User: The target is FF domain-containing protein, from Pentapetalae.
Target sequence: MTDSRIHCGLLPLKKAAEEKAQARRDAASASFKSMLKEQGDITFNSRWSKVKESLRDDLRYKSMKHEDREFLFNEYISELKAAEHAAERETRAKRDEQEKLW
Starting binder sequence: SSPSPAELRRMIRAARRRRRRNFRVLRRERAAGQASPDFQQIAKSTIRRLNRRIRRLRRLLAAAQN

Folding the sequences together gives this model.
Amino acid sequence: MTDSRIHCGLLPLKKAAEEKAQARRDAASASFKSMLKEQGDITFNSRWSKVKESLRDDLRYKSMKHEDREFLFNEYISELKAAEHAAERETRAKRDEQEKLW
Amino acid sequence: SSPSPAELRRMIRAARRRRRRNFRVLRRERAAGQASPDFQQIAKSTIRRLNRRIRRLRRLLAAAQN
Repeated sequence: MTDSRIHCGLLPLKKAAEEKAQARRDAASASFKSMLKEQGDITFNSRWSKVKESLRDDLRYKSMKHEDREFLFNEYISELKAAEHAAERETRAKRDEQEKLW
Repeated sequence: SSPSPAELRRMIRAARRRRRRNFRVLRRERAAGQASPDFQQIAKSTIRRLNRRIRRLRRLLAAAQN
């Protein structure tokens, strides 16, 4: 007694629910990274075991799955490393360009 | 060893700051439509724990000042 129209009618509701769930996950990830930026003292040498002690009672920390927290922290560390390397390359390139003029 | 009254006052201030921050985060998430029922339950339990911590610290401070 399964009606194909009932099955087809459920597809738009399921898709909308999945899109909302994905938007919430993306927003949660963005909020977690914003929390990390607010600390101000996190560097690419920071260790998760130490940093997490100051974050334990922040809602953005609490609302994130345990396995996702360290992953997002490591992504943030990678972003800091990449930014430092990009700045170093830029400084070196400017120095090299000045040397060519002479 | 037992915290001094000065240490207890610092701990109370820190706990109140964390509670205020969490209220701000909750308000922002509600305004953005991102405060799911699970998120609101987490917020409720987190704020309750901070309230209990503040009450406990205030009792210790009162005892330390007598």
Every structure and every binding outcome discussed here is computed by a model; none has been measured.

User: The first step is a mutation in the binder's second helix, I to T at position 42. I42 packs against K62 and S63 of the target. We have to decide which designs to keep, so should this variant bind the target worse than the template, which for now is the starting design?

Advisor: Yes, it is predicted to bind worse, so the template stays as it is. T42 rests on target L59 and K62 and no longer on S63. A likely reason is that threonine is smaller and more polar than isoleucine, so it buries less greasy surface.

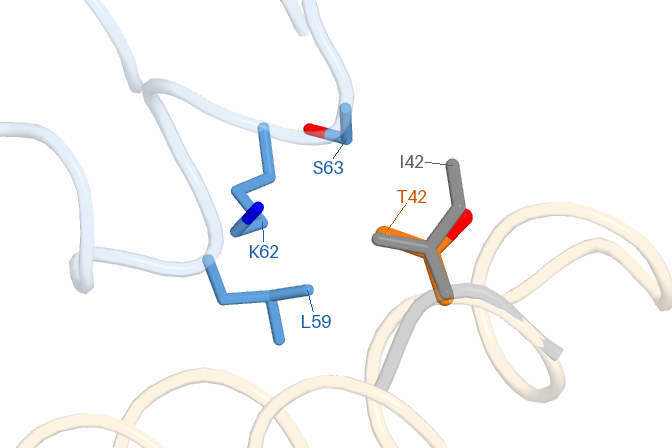
I to T at position 42, with the old side chain in gray, the new one in orange and target residues L59, K62 and S63 in blue. These views use one predicted model apiece and draw its polar contacts as dashes; the text goes by what most predictions agree on, which may be fewer bonds.

User: The next step makes two mutations together, Q to V at position 34 and I to T at position 42. Q34 is in the loop between the binder's helices and packs on target A27; I42 touches K62 and S63 as before. Does the pair improve binding, or is it a liability?

Advisor: It improves predicted binding, and both mutations are carried forward. V34 now reaches target A23, R24 and A27, while T42 sits on L59 and K62. R18 of the binder also gains contacts with target S54 and D58. Because I42T alone came out worse against this same template, the gain seems to come from adding Q34V, probably because valine suits the alanines better than polar glutamine does.

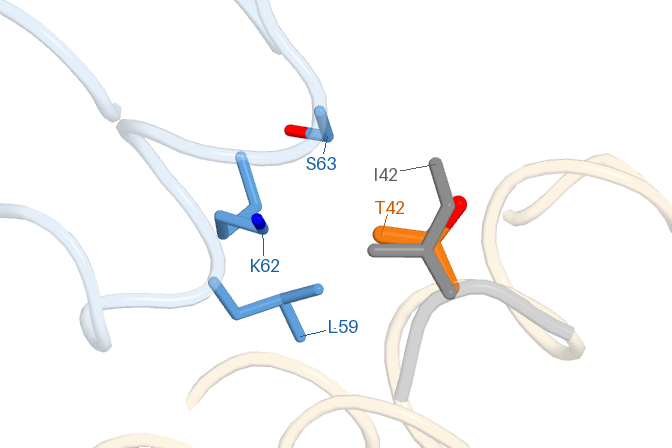
I to T at position 42, here made alongside the change at position 34, with target residues L59, K62 and S63.

User: Next is G to E at position 33, in the same loop. G33 makes only slight contact with target K20. Would you keep this variant or drop it?

Advisor: Drop it; predicted binding suffers, and the template is unchanged. E33 comes only marginally near target K20 and R24, so its negative charge finds no firm partner. R18 also loses its contacts with S54 and D58. These contacts don't show clearly why the design does worse.

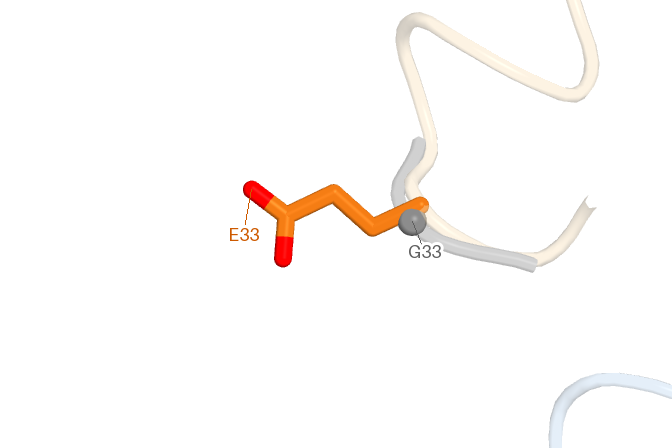
G to E at position 33, where no target residue is close enough to be drawn.

User: Now R to H at position 21, in the binder's first helix. R21 forms a salt bridge with target E38 and packs along target R60, despite their like charges. Is this variant expected to bind worse than the template?

Advisor: Yes, much worse by prediction, so R21 stays. H21 makes a hydrogen bond to target D58, but the salt bridge to E38 and the packing on R60 are gone. The binder's R28 picks up a salt bridge to E38, which evidently doesn't compensate. The likely reason is charge: histidine is shorter than arginine and mostly uncharged at neutral pH.

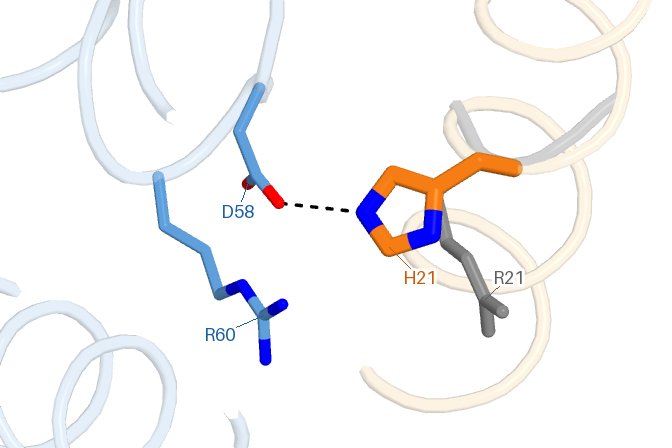
R to H at position 21, the old binder laid onto the new pose, with target residues D58 and R60.

User: The next step combines V to E at position 34 with R to E at position 53. V34 packs on target A23, R24 and A27, and R53, in the second helix, has a salt bridge with target D57. Is the pair an improvement or a liability?

Advisor: It's a liability in the predictions, and neither mutation is kept. E34 gains a salt bridge with target R24 but loses both alanines, and E53 has no steady contact with the target. A negative side chain at position 53 can't pair with the negative D57, which may be part of the cost. The step doesn't show how much each mutation contributes.

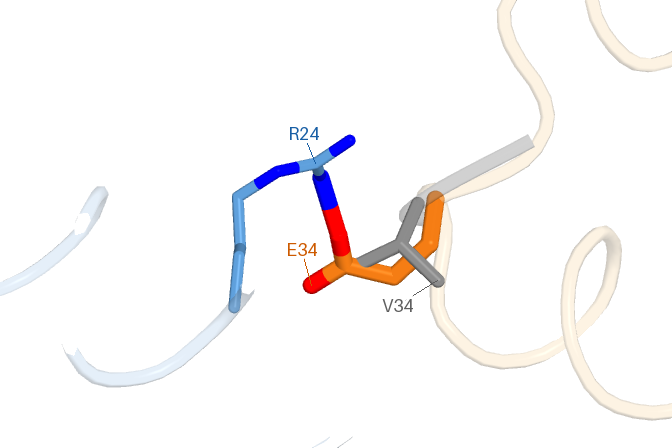
V to E at position 34, the old binder laid onto the new pose, with target residue R24.

User: Next, T to L at position 46, in the second helix. In the current template T46 only grazes target D57 and K62. Keep it or drop it?

Advisor: Keep it; binding is predicted to improve, and L46 joins the template. The leucine packs on target D57, D58, L59 and K62. R49 of the binder loses a salt bridge with D57, yet the design still comes out ahead. Leucine is larger and greasier than threonine, so it probably fills space that T46 left open.

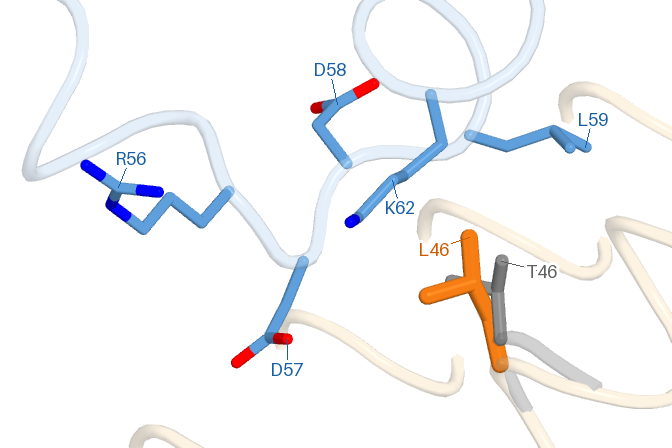
T to L at position 46, with target residues R56, D57, D58, L59 and K62.

User: Back to position 42, with T to S. T42 packs on target L59 and K62. Should the serine variant bind worse than the template?

Advisor: Yes, it is expected to bind worse, and T42 remains. S42 keeps only a marginal contact with L59 and loses K62. Serine is threonine without its methyl group, and that missing bulk is the likely reason.

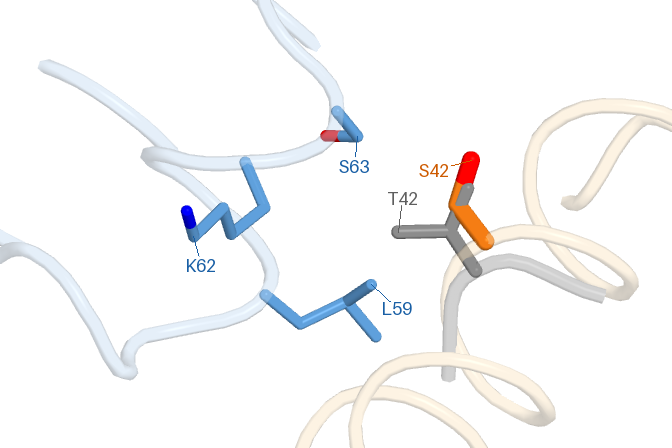
T to S at position 42, with target residues L59, K62 and S63.

User: This step pairs T to V at position 42 with L to I at position 46. T42 touches target L59 and K62; L46 touches D57, D58, L59 and K62. Does the pair help binding or hurt it?

Advisor: It hurts, according to the predictions, and the template stands. V42 keeps both of its partners, but I46 holds only L59 and K62, and N22 of the binder no longer packs on L59. Isoleucine's branched shape may fit position 46 less well than leucine's, though the two mutations weren't separated.

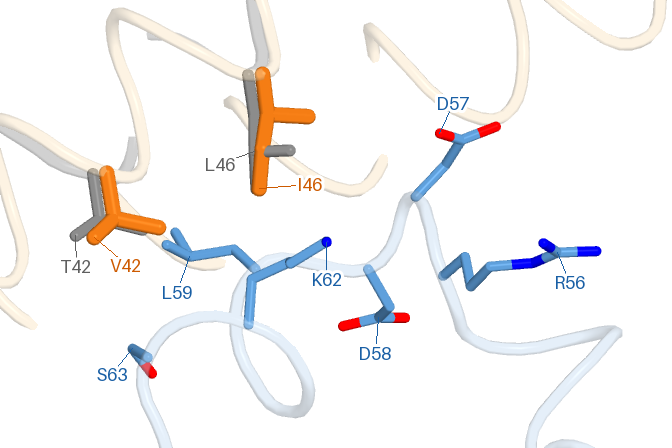
T to V at position 42 and L to I at position 46, with target residues R56, D57, D58, L59, K62 and S63.

User: Now two mutations in the first helix, R to K at position 21 and L to V at position 26. R21 has its salt bridge with target E38 and lies near R60; L26 barely reaches L59. Would you keep this variant or drop it?

Advisor: Either way; predicted binding doesn't shift, and the template is left alone. K21 preserves the salt bridge to E38, and V26 touches L59 as lightly as L26 did. Lysine carries the same positive charge as arginine, which probably explains why position 21 tolerates it.

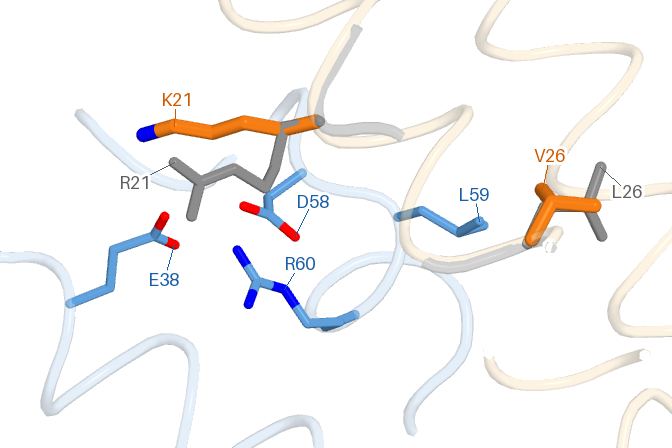
R to K at position 21 and L to V at position 26, with target residues E38, D58, L59 and R60.

User: Position 26 again, this time L to R. L26 has only that faint contact with target L59. Is the arginine variant predicted to be worse than the template?

Advisor: No, about the same, so the template doesn't change. R26 also just grazes L59. A side chain with so little contact probably contributes little, whether greasy or charged.

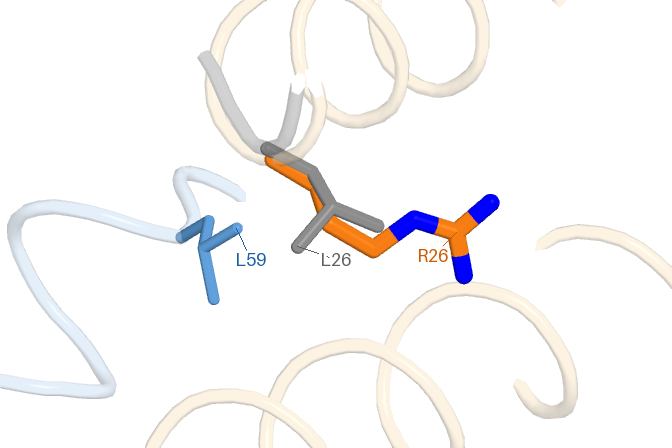
L to R at position 26, with target residue L59.

User: Next is N to T at position 22, in the first helix. The N22 side chain hydrogen-bonds to the backbone of target D57 and L59, and also packs on L59. Improvement or liability?

Advisor: A serious liability: the predicted loss is large, and N22 stays. T22 still packs on L59, but both hydrogen bonds are gone. Since the packing survives, the lost polar contacts are the likeliest reason.

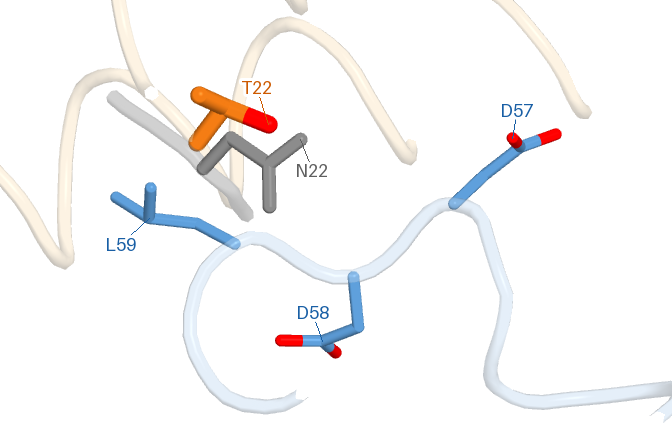
N to T at position 22, with target residues D57, D58 and L59.

User: This step joins R to Q at position 21 with F to W at position 39. R21 has the salt bridge with target E38, and F39, in the second helix, packs on L59 and S63. Keep or drop?

Advisor: Drop it; binding is predicted to suffer badly. Q21 packs on target R60 but has no salt bridge, while W39 packs on L59 and hydrogen-bonds to S63. Glutamine is uncharged, so the lost pairing with E38 is a plausible cause, but the tryptophan came with it and its share is unknown.

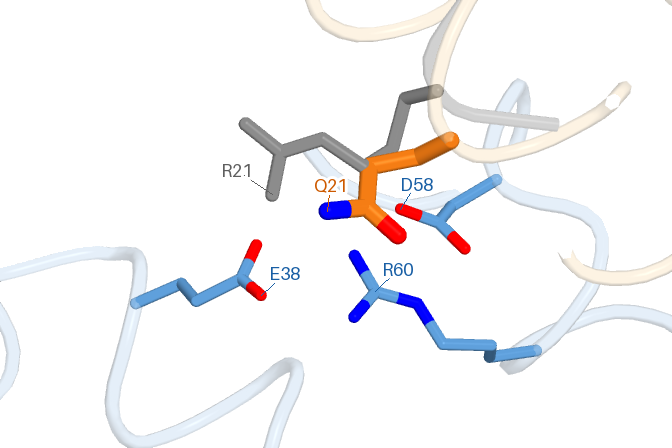
R to Q at position 21, with target residues E38, D58 and R60.

User: Now S to Y at position 36, in the loop. S36 packs on target R24. Should the tyrosine variant bind worse than the template?

Advisor: Yes, worse by prediction, and S36 stays. Y36 still packs on R24, but V34 loses its own contact with R24, and N22 stops packing on L59. The bulky ring may be disturbing its neighbors.

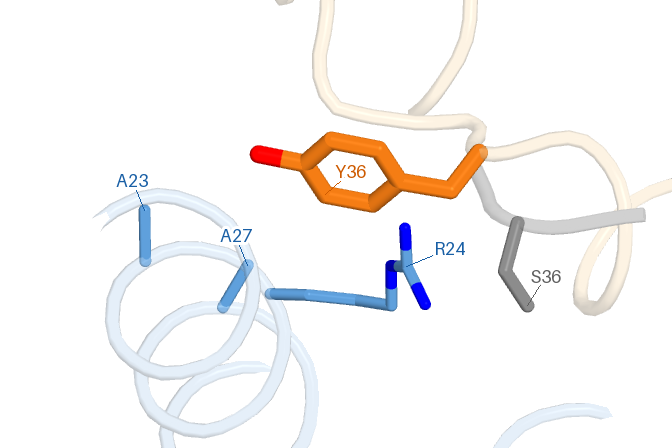
S to Y at position 36, with target residues A23, R24 and A27.

User: Next, L to E at position 46. L46 packs on target D57, D58, L59 and K62. Does glutamate help here, or is it a liability?

Advisor: It's a liability, and a large one in the predictions; L46 stays. The model doesn't settle on a dependable placement for this binder, so there are no new contacts to read. Putting a negative charge beside D57 and D58 is the probable problem.

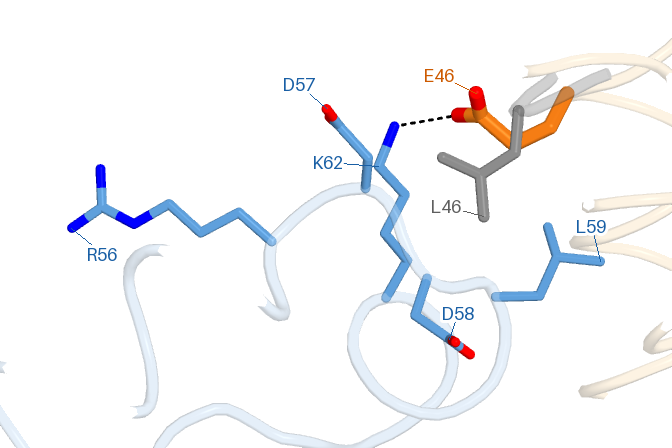
L to E at position 46, with target residues R56, D57, D58, L59 and K62.

User: Another pair: L to M at position 26 and V to E at position 34. L26 scarcely meets target L59, and V34 now packs on R24 and A27. Would you keep the variant or drop it?

Advisor: Drop it; predicted binding falls a long way. M26 still only skims L59, and E34 touches A27 but not R24. Position 26 took valine (alongside another change) and arginine without a shift, so suspicion falls on E34, a charged side chain replacing a greasy one beside alanine. No step tests it alone.

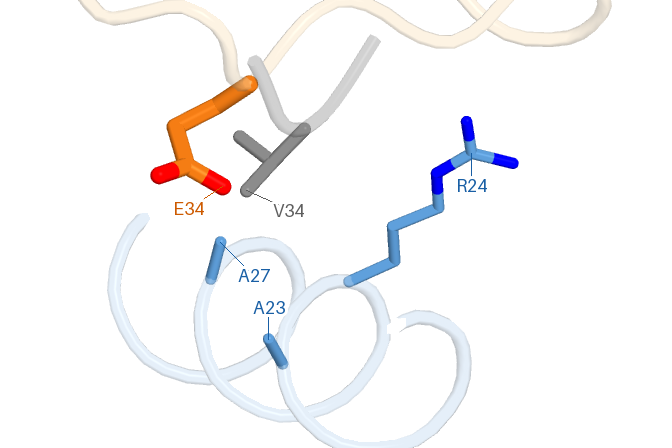
V to E at position 34, with target residues A23, R24 and A27.

User: Now R to A at position 18 with E to F at position 29, both in the first helix. R18 has a salt bridge with target D58, packs on D57 and D58, and hydrogen-bonds to the backbone of S54, though it also lies near the like-charged R60. E29 hydrogen-bonds to S31. Is this pair expected to bind worse than the template?

Advisor: No, it should bind better, and both mutations enter the template. A18 keeps only a trace of contact with D57, while F29 packs on target A27, A28 and S31. The phenylalanine's broad greasy surface probably suits the alanines. The two weren't tried apart, so the credit can't be divided.

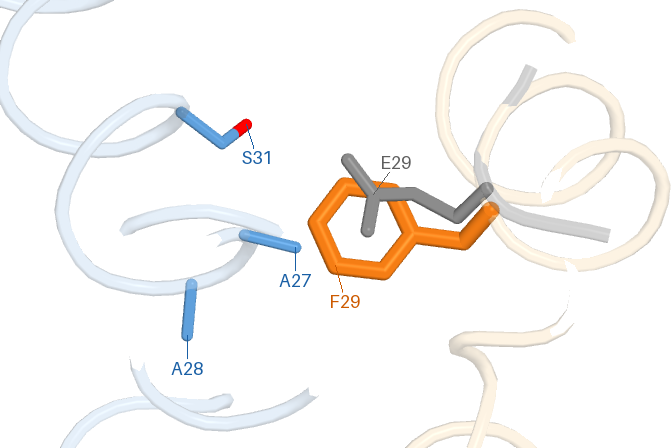
E to F at position 29, with target residues A27, A28 and S31.

User: S to Y at position 36 comes up again, now on the updated template. S36 still packs on target R24. Does it improve binding this time, or is it a liability?

Advisor: It's a liability in this template too, by prediction, and S36 stays. Y36 packs on R24 just as serine does, but V34 loses its contact with A23. V34 gave up a contact in the earlier attempt as well, which fits the idea that the ring crowds the loop.

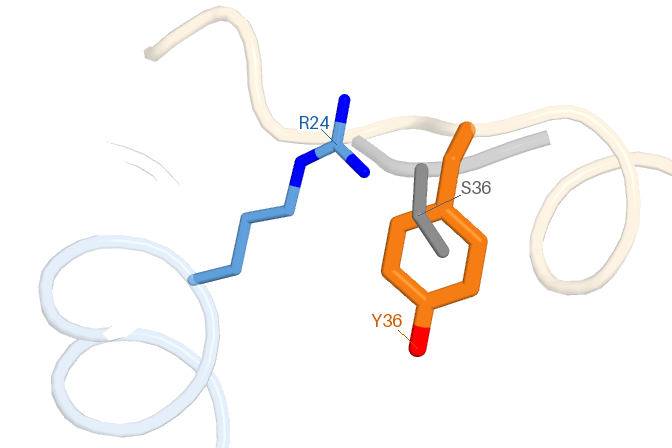
S to Y at position 36 in the updated template, with target residue R24.

User: And V to I at position 25, in the first helix? V25 packs on target L59 and R60. Keep it or drop it?

Advisor: Either way; binding isn't predicted to move, and the template keeps V25. I25 packs on the same two residues. The side chains are alike in character, so the extra carbon seems to add little.

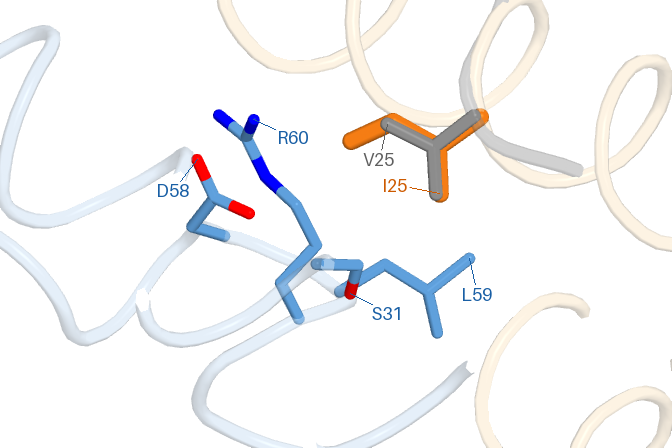
V to I at position 25, with target residues S31, D58, L59 and R60.

User: Which design stands as the best, then?

Advisor: The template with R18A, E29F, Q34V, I42T and T46L, predicted to bind far better than the starting design.
Best binder sequence: SSPSPAELRRMIRAARRARRRNFRVLRRFRAAGVASPDFQQTAKSLIRRLNRRIRRLRRLLAAAQN

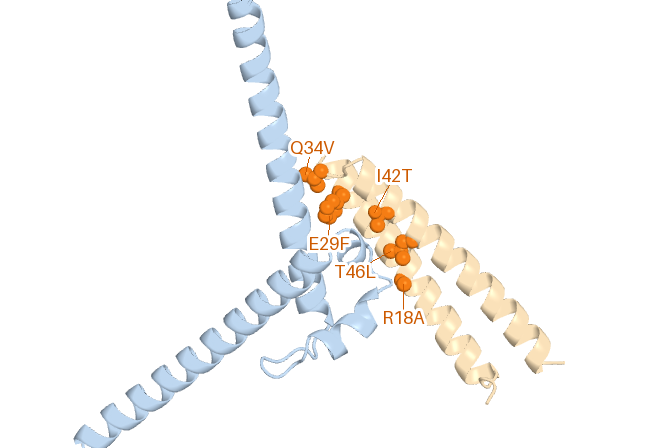
The whole complex, target in pale blue and binder in pale orange, with the side chains that differ from the start as orange spheres.

User: What does this target want from a binder?

Advisor: The predictions favor greasy side chains over two patches. Around target A23, A27 and A28, that means V34 and, probably, F29, which was tested only together with R18A. Around L59 and K62 it means L46, where leucine beat threonine and glutamate failed badly.

Polar groups matter at specific points. N22 should keep its hydrogen bonds to the backbone of D57 and L59. Position 21 favors a positive charge: lysine held level in a pair, histidine did far worse, and so did glutamine, though alongside F39W.

Position 42 needs enough bulk to cover L59 and K62. Threonine beat serine there, but isoleucine beat threonine in the starting design and wasn't retried later. Positions 25 and 26 look tolerant.

What to avoid is glutamate at 46 and 33, and probably at 34, where it failed in two different pairs. Tyrosine at 36 is also disfavored, having done worse in both templates.